Recognition of SpoVG by a designed minibinder

A phenylalanine on one strand of the bacterial putative septation protein SpoVG lies among aromatic and aliphatic side chains of a 70-residue minibinder. Around it, the target presents a mixture of acidic and basic groups.

Target sequence: MQVTDVRLRRVETDGRMRAIASITLDEEFVVHDIRVIDGNNGLFVAMPSKRGVDGEFRDIAHPINSDTRAKIQDVVLEEYNRVGEEEVSEVTEEETESDSVSAE

Starting binder sequence: NRQERRERLRRLAEEIKAQTDPDFMEEEDEGYIFYFNEGYKKLFLYRRNGKIVIKIIDDDEPYVFEFPDQ

Here is the predicted structure of the unmutated complex.
Amino acid sequence: MQVTDVRLRRVETDGRMRAIASITLDEEFVVHDIRVIDGNNGLFVAMPSKRGVDGEFRDIAHPINSDTRAKIQDVVLEEYNRVGEEEVSEVTEEETESDSVSAE
Amino acid sequence: NRQERRERLRRLAEEIKAQTDPDFMEEEDEGYIFYFNEGYKKLFLYRRNGKIVIKIIDDDEPYVFEFPDQ
């Protein structure tokens, strides 16, 4: 299974959520509301969760193996960084190091 | 009362945050979501059917713990 498209928009909020993304799998299936979060140990990708009408919290969609999960995180974070380069236009503003050094 | 129950859940969330040091914690849908291991593992904290629920999920089966809502 391959991620064939990533659509991501950066969010300008006070919180730790940095972007919302959608991914297309094998040109056939789309998962929405994937989030890029600036956590205590760096940026990470969160799969969408929701509280159902029955009161239970569940993931709406999630990978079922670590190779797929890693693949999704890698492509989403690559797109996040790419979009940020377009916005910032390089290292001009004095501050790019913290984002680039936490690329794990 | 409702405000006291909400505050008790919030304090429990803060205690869990302090004890587990998650990558991130957020409040959503009248519950809390904790993210661990770069998002590979989540913990949900919420009320359901008069109980406090802690649900922990990753790639495997979820672990569910229920507590009386004292």

All structures here are computed, and each mutation's effect is inferred from a model's assessment of the interface, not measured. Every round modifies the current lead, initially the starting design.

Round 1. Swap in I33L/F44R and the design ends up a much weaker predicted binder. In the current lead, binder Ile33 and Phe44 both rest against that target phenylalanine, Phe57, but the variant cannot be placed reliably. Putting a charge into this nonpolar cluster is a plausible cause, although leucine's different branching may contribute.

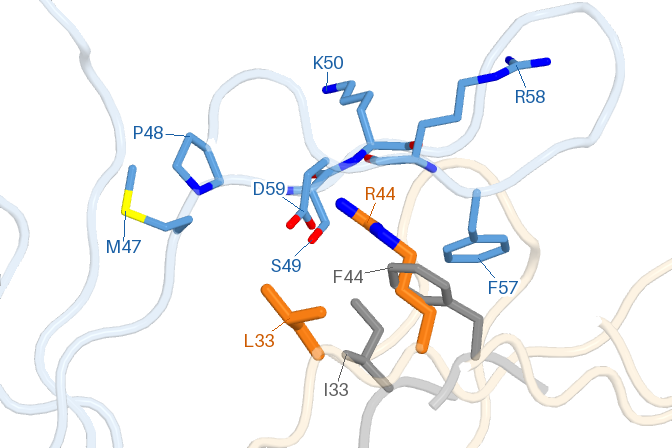
I33L/F44R is shown near target Ser49 and Phe57, with old side chains gray, new ones orange and target residues blue. These views use one predicted model apiece and draw its polar contacts as dashes; some don't hold up in repeat predictions, and the text doesn't count them.

Round 2. For G39L/R48S, the model expects binding to fall sharply, and it finds no dependable arrangement. Binder Arg48 forms a salt bridge with target Glu56 and a hydrogen bond to the Asp54 backbone, both probably beyond serine's reach. Leucine may also strain the binder loop at Gly39, which only grazes the target.

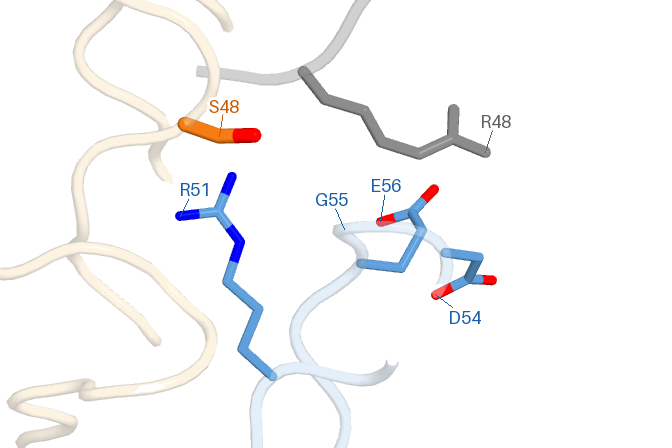
R48S is shown with target Asp54, Gly55 and Glu56.

Round 3. Modelling D21G gives essentially unaltered binding. Binder Asp21 merely brushes target Asn40, and glycine makes no lasting contact, so there seems little to lose. The current lead stays.

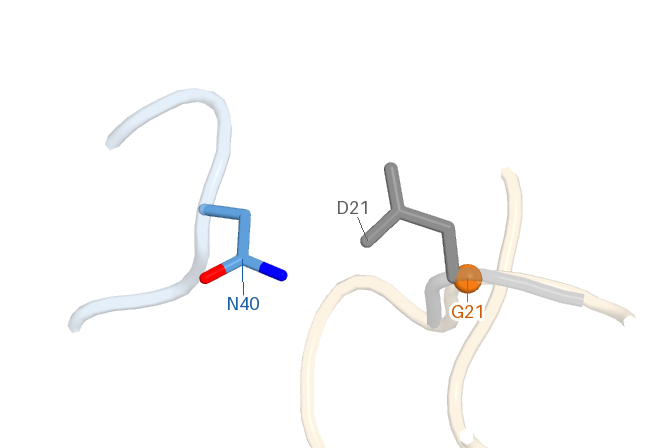
D21G is shown beside target Asn40.

Round 4. With D23H/Y46H, predicted binding goes down steeply. Binder Asp23 hydrogen-bonds to target Asn40 and Asn41, while binder Tyr46 lies against target Arg51 and Phe57 and hydrogen-bonds to Glu56. The variant's placement is uncertain, and either histidine could be responsible.

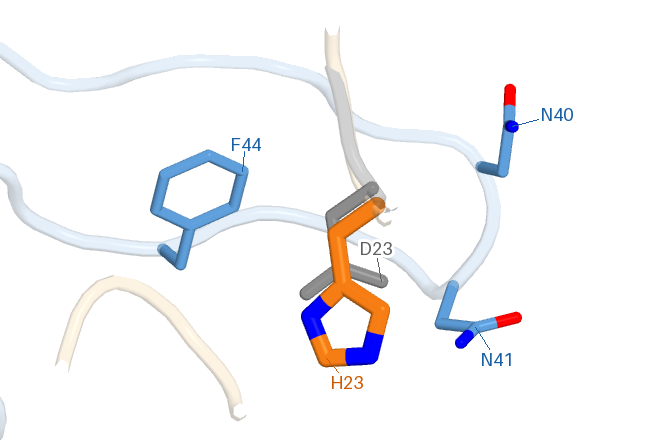
D23H is shown with target Asn40, Asn41 and Phe44.

Round 5. The computed effect of E30Q on binding is negligible. This binder loop residue hydrogen-bonds to target Arg51 through its backbone, which glutamine does too, suggesting that the charge is dispensable. The mutation is not kept.

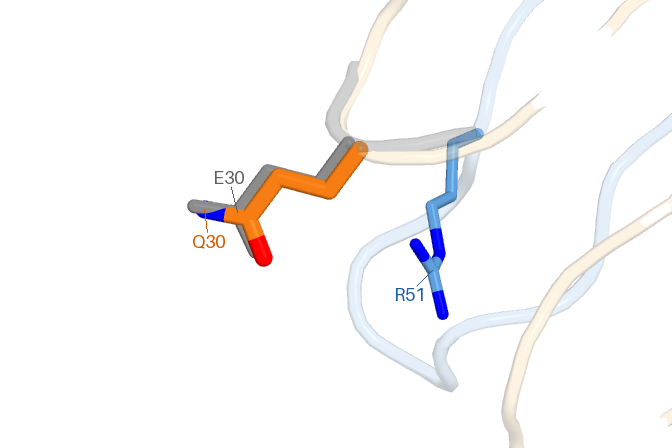
E30Q is shown beside target Arg51.

Round 6. Swap in Y35I/Y46M and predicted binding ends up far weaker. Binder Tyr35, on the second strand, covers a hydrophobic patch of target Ile37, Phe44 and Ala46. Neither replacement offers tyrosine's flat ring or hydroxyl, which may explain why no convincing complex emerges, but their effects cannot be separated.

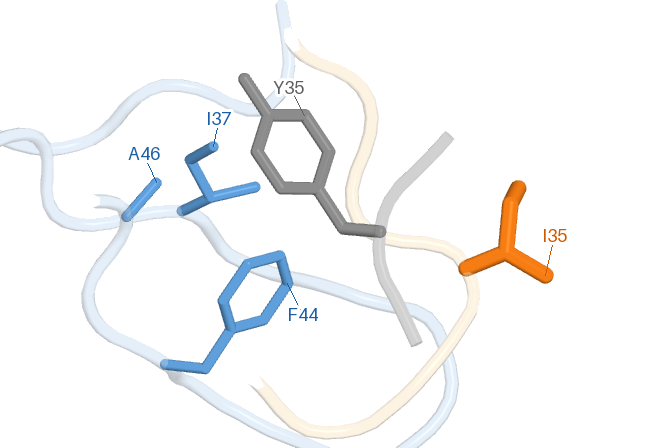
Y35I is shown with target Ile37, Phe44 and Ala46.

Round 7. For E26Y, the model expects binding to hold. Glu26, on the binder's first strand, forms a salt bridge with target Arg35, whereas tyrosine hydrogen-bonds to that arginine and leans against it. Contacts around binder Asp23 also shift. The exchange appears even, and Glu26 stays.

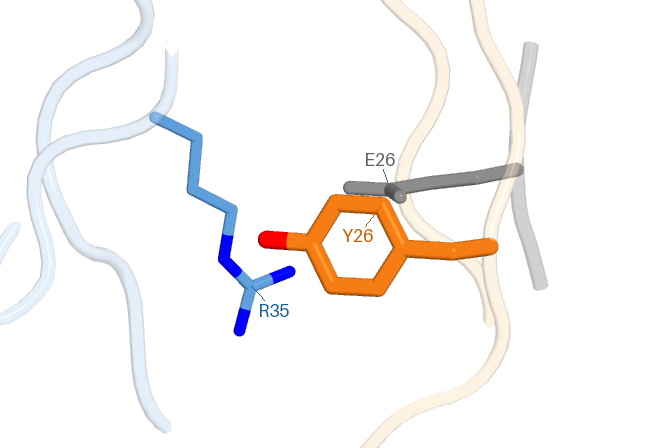
E26Y is shown beside target Arg35.

Round 8. Modelling E26K/E38Y gives severely impaired binding, with no trustworthy placement. Lysine replaces the salt bridge to target Arg35 with a likely repulsion. Binder Glu38 only skims target Phe44, Val45 and Gln73, though a bulky ring in that loop could carry its own cost.

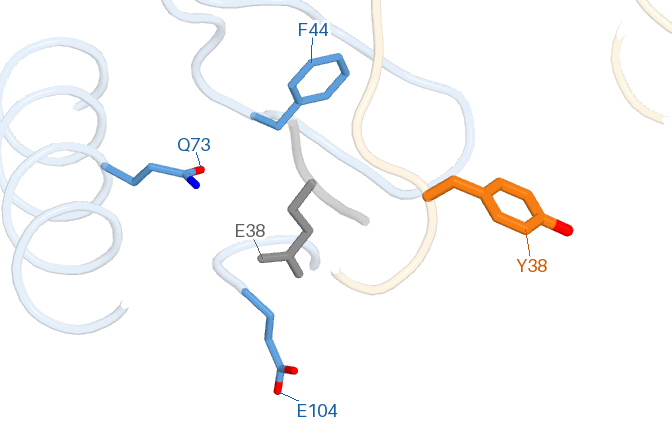
E38Y is shown with target Phe44 and Gln73.

Round 9. With K42V/Y46N, predicted binding drops heavily. Lys42, on the binder's third strand, pairs with target Asp59 and hydrogen-bonds to Ser49 and the Met47 backbone. Valine's side chain can do none of this, and asparagine lacks the ring of binder Tyr46. Either loss might account for the poorly defined complex.

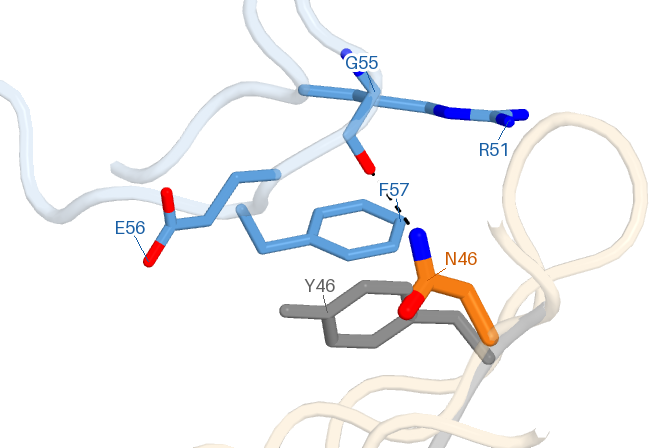
Y46N is shown with target Arg51, Glu56 and Phe57.

Round 10. The computed effect of D23N/F44I on binding is unfavorable. The binder gives up a charge beside target Asn40 and Asn41, and a ring against target Ser49 and Phe57. Isoleucine may preserve some nonpolar packing, but without a reliable structure this remains conjecture.

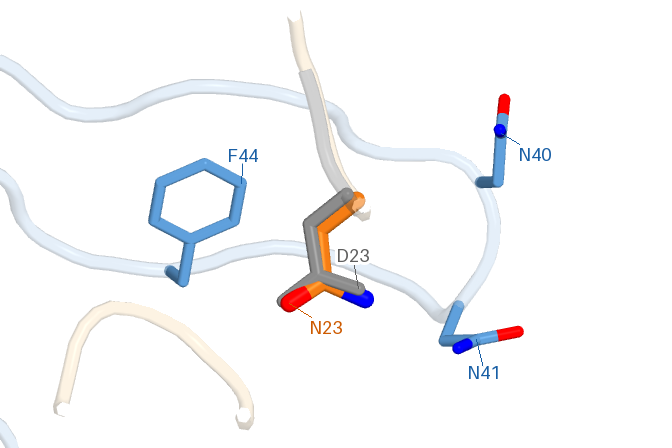
D23N is shown with target Asn40, Asn41 and Phe44.

Round 11. Swap in D59N and the design ends up a much stronger predicted binder, becoming the current lead. Binder Asp59, in a loop, forms a salt bridge with target Arg69, yet asparagine has no persistent target contact. Binder Asp23 also shifts toward target Arg16 and Gly39, as it does without benefit in round 7. The contacts do not explain this gain.

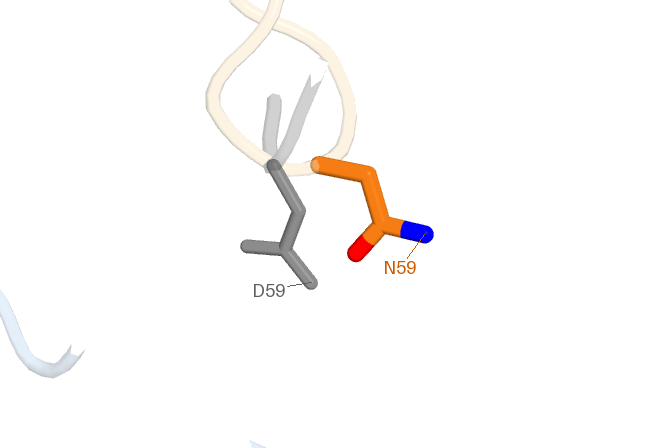
D59N is shown with no target residue near enough to draw.

Round 12. For F24E/G39K, the model expects binding to fall a long way, and it cannot settle on a complex. Binder Phe24 nestles against target Arg16, Met17 and Ile37, where a carboxylate probably suits the nonpolar surfaces poorly. Lysine at binder position 39 could additionally repel target Arg69.

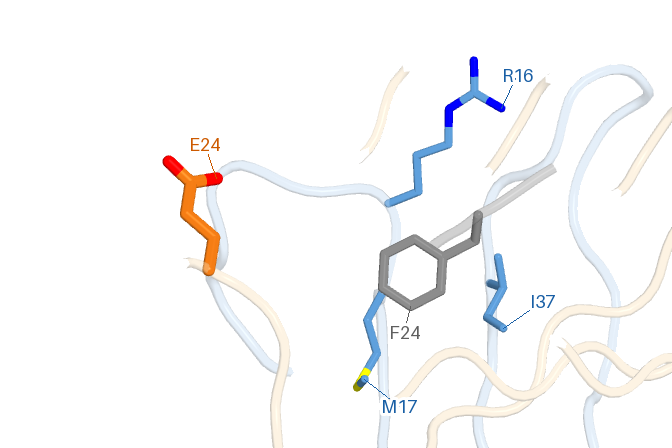
F24E is shown with target Arg16, Met17 and Ile37.

Round 13. Modelling D58Y/D60F gives improved binding, and both mutations join the current lead. Binder Asp60 touches target His62, whereas phenylalanine spreads across Pro63, Ile64, Asn65, Ser66 and Arg69. Binder position 58 makes no stable target contact before or after. The broader packing is the likelier source of the gain, although neither mutation is tested alone.

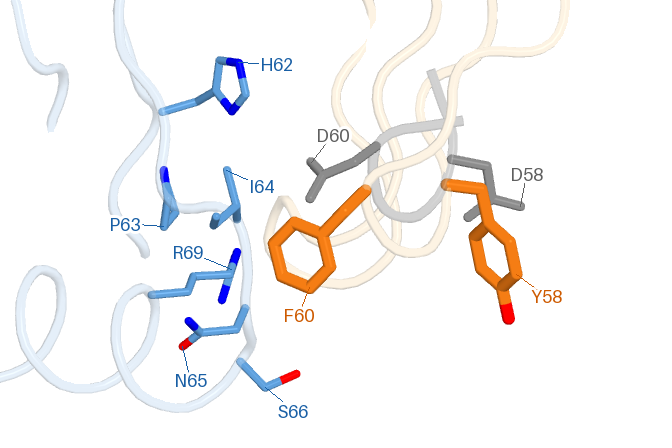
D58Y/D60F is shown with target His62 through Ser66 and Arg69.

Round 14. With K55E/F60T, predicted binding goes down sharply. Position 55, on the binder's fourth strand, keeps its hydrogen bond to the target Phe57 backbone but loses its salt bridge to Glu56. Binder Thr60 reaches only target His62. Lost charge pairing and reduced packing may both contribute.

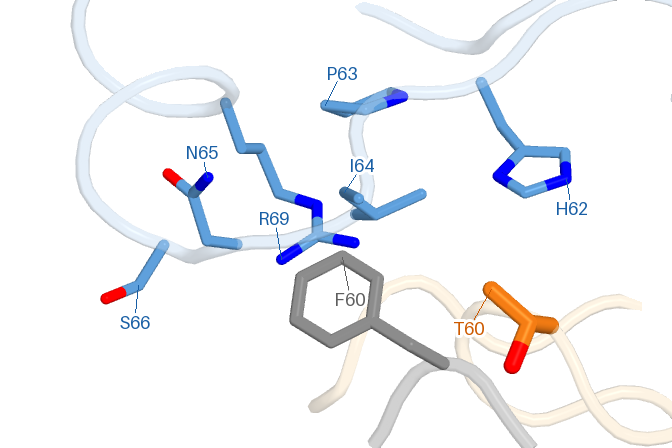
F60T is shown with target His62 through Ser66 and Arg69.

Round 15. The computed effect of E26L on binding is strongly unfavorable, and the binder's position becomes uncertain. Leucine cannot replace the salt bridge to target Arg35. Since hydrogen-bonding tyrosine is tolerated in round 7, the arginine appears to need a polar partner here, though not necessarily a charged one.

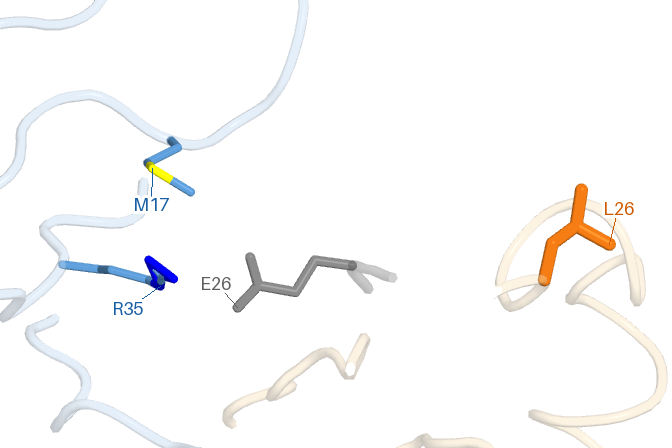
E26L is shown with target Met17 and Arg35.

Round 16. Swap in K55S/F60L and predicted binding ends up much weaker. Binder Ser55 loses the lysine's hold on target Glu56 and Phe57, while binder Leu60 retains only target Ile64. Hydrophobicity alone seems not to reproduce the ring's coverage, but losing the lysine confounds the comparison.

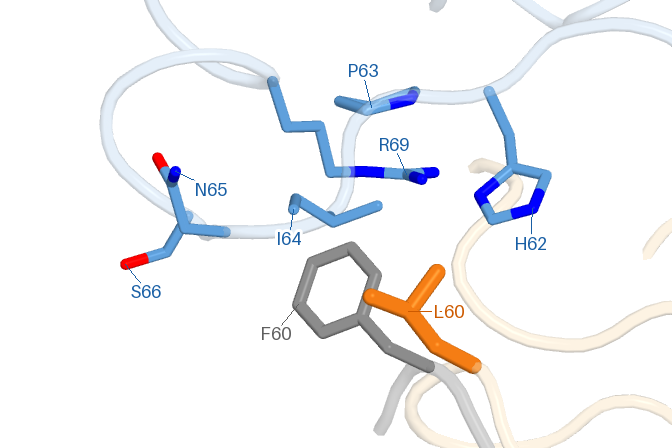
F60L is shown with target Pro63, Ile64 and Arg69.

Round 17. For K42R/F60D, the model expects binding to fall. Binder Arg42 preserves the lysine's links to target Met47, Ser49 and Asp59, while binder Asp60 hardly reaches the target loop from His62 to Ile64. This points to the missing ring, without clearing the arginine.

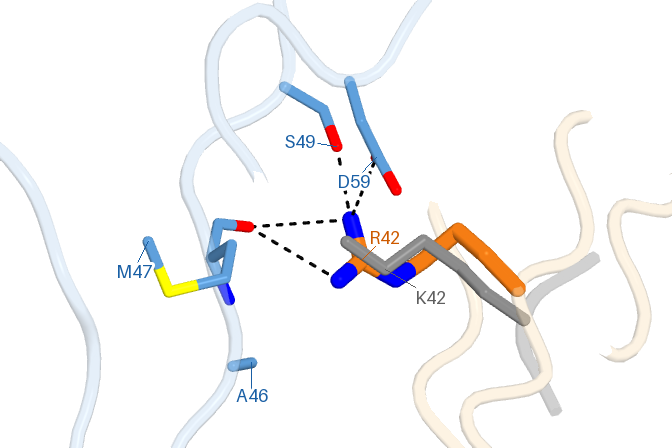
K42R is shown with target Met47, Ser49 and Asp59.

Round 18. With F24Y/P62T, predicted binding goes up, and both mutations are kept. Binder Tyr24 lies against target Arg16, Met17 and Ile37 as phenylalanine does, and binder position 62 has no steady target contact in either form. Elsewhere, binder Tyr35 gains a hydrogen bond to target Arg35 and binder Tyr40 meets target Met47, while some other contacts lapse. These adjustments may help, but neither mutation can be credited individually.

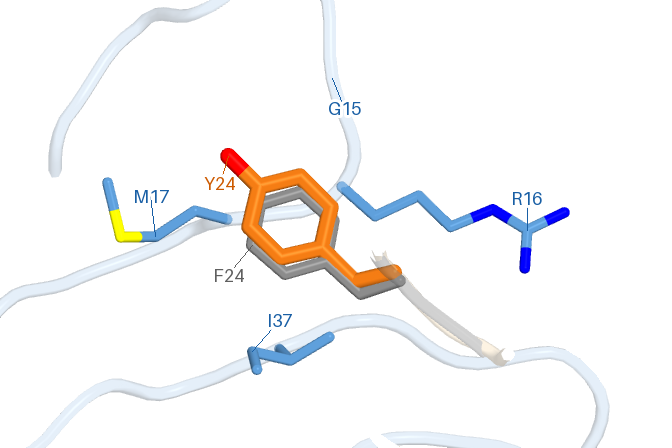
F24Y is shown with target Arg16, Met17 and Ile37.

The best design overall comes from round 18, carries F24Y/D58Y/D59N/D60F/P62T, and is predicted to bind far better than the starting design.

Final binder sequence: NRQERRERLRRLAEEIKAQTDPDYMEEEDEGYIFYFNEGYKKLFLYRRNGKIVIKIIYNFETYVFEFPDQ

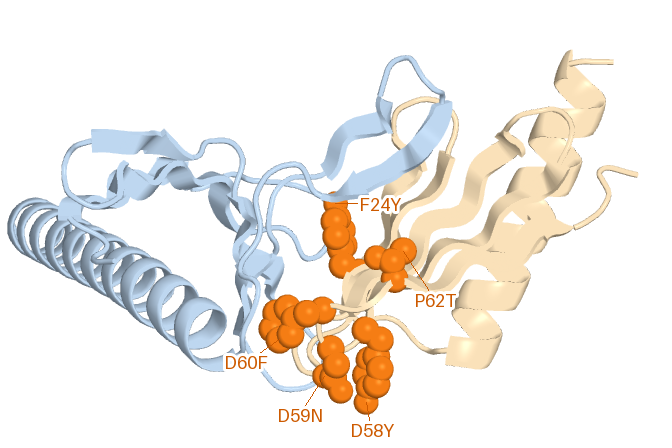
The final complex is shown with the target pale blue, the binder pale orange and side chains that differ from the start as orange spheres.

Against SpoVG, the predictions favor aromatic packing bordered by matched polar groups. They favor rings at binder positions 24 and 35 around target Ile37, rings at binder positions 44 and 46 against target Phe57, and phenylalanine at binder position 60 along target Pro63 to Arg69. The preferred polar partners are glutamate or tyrosine at binder position 26 for target Arg35, binder Lys42 for target Asp59, and binder Arg48 and Lys55 for target Glu56. Asparagine is strongly preferred to aspartate at binder position 59, for reasons the contacts leave open.

The changes to avoid, on these predictions, are replacing the interface rings with smaller, aliphatic or charged side chains, removing the basic residues that face target Glu56, and putting leucine or lysine at binder position 26. Much of this advice rests on paired mutations, so it is firmest at binder positions 26 and 59, where single changes isolate the effect.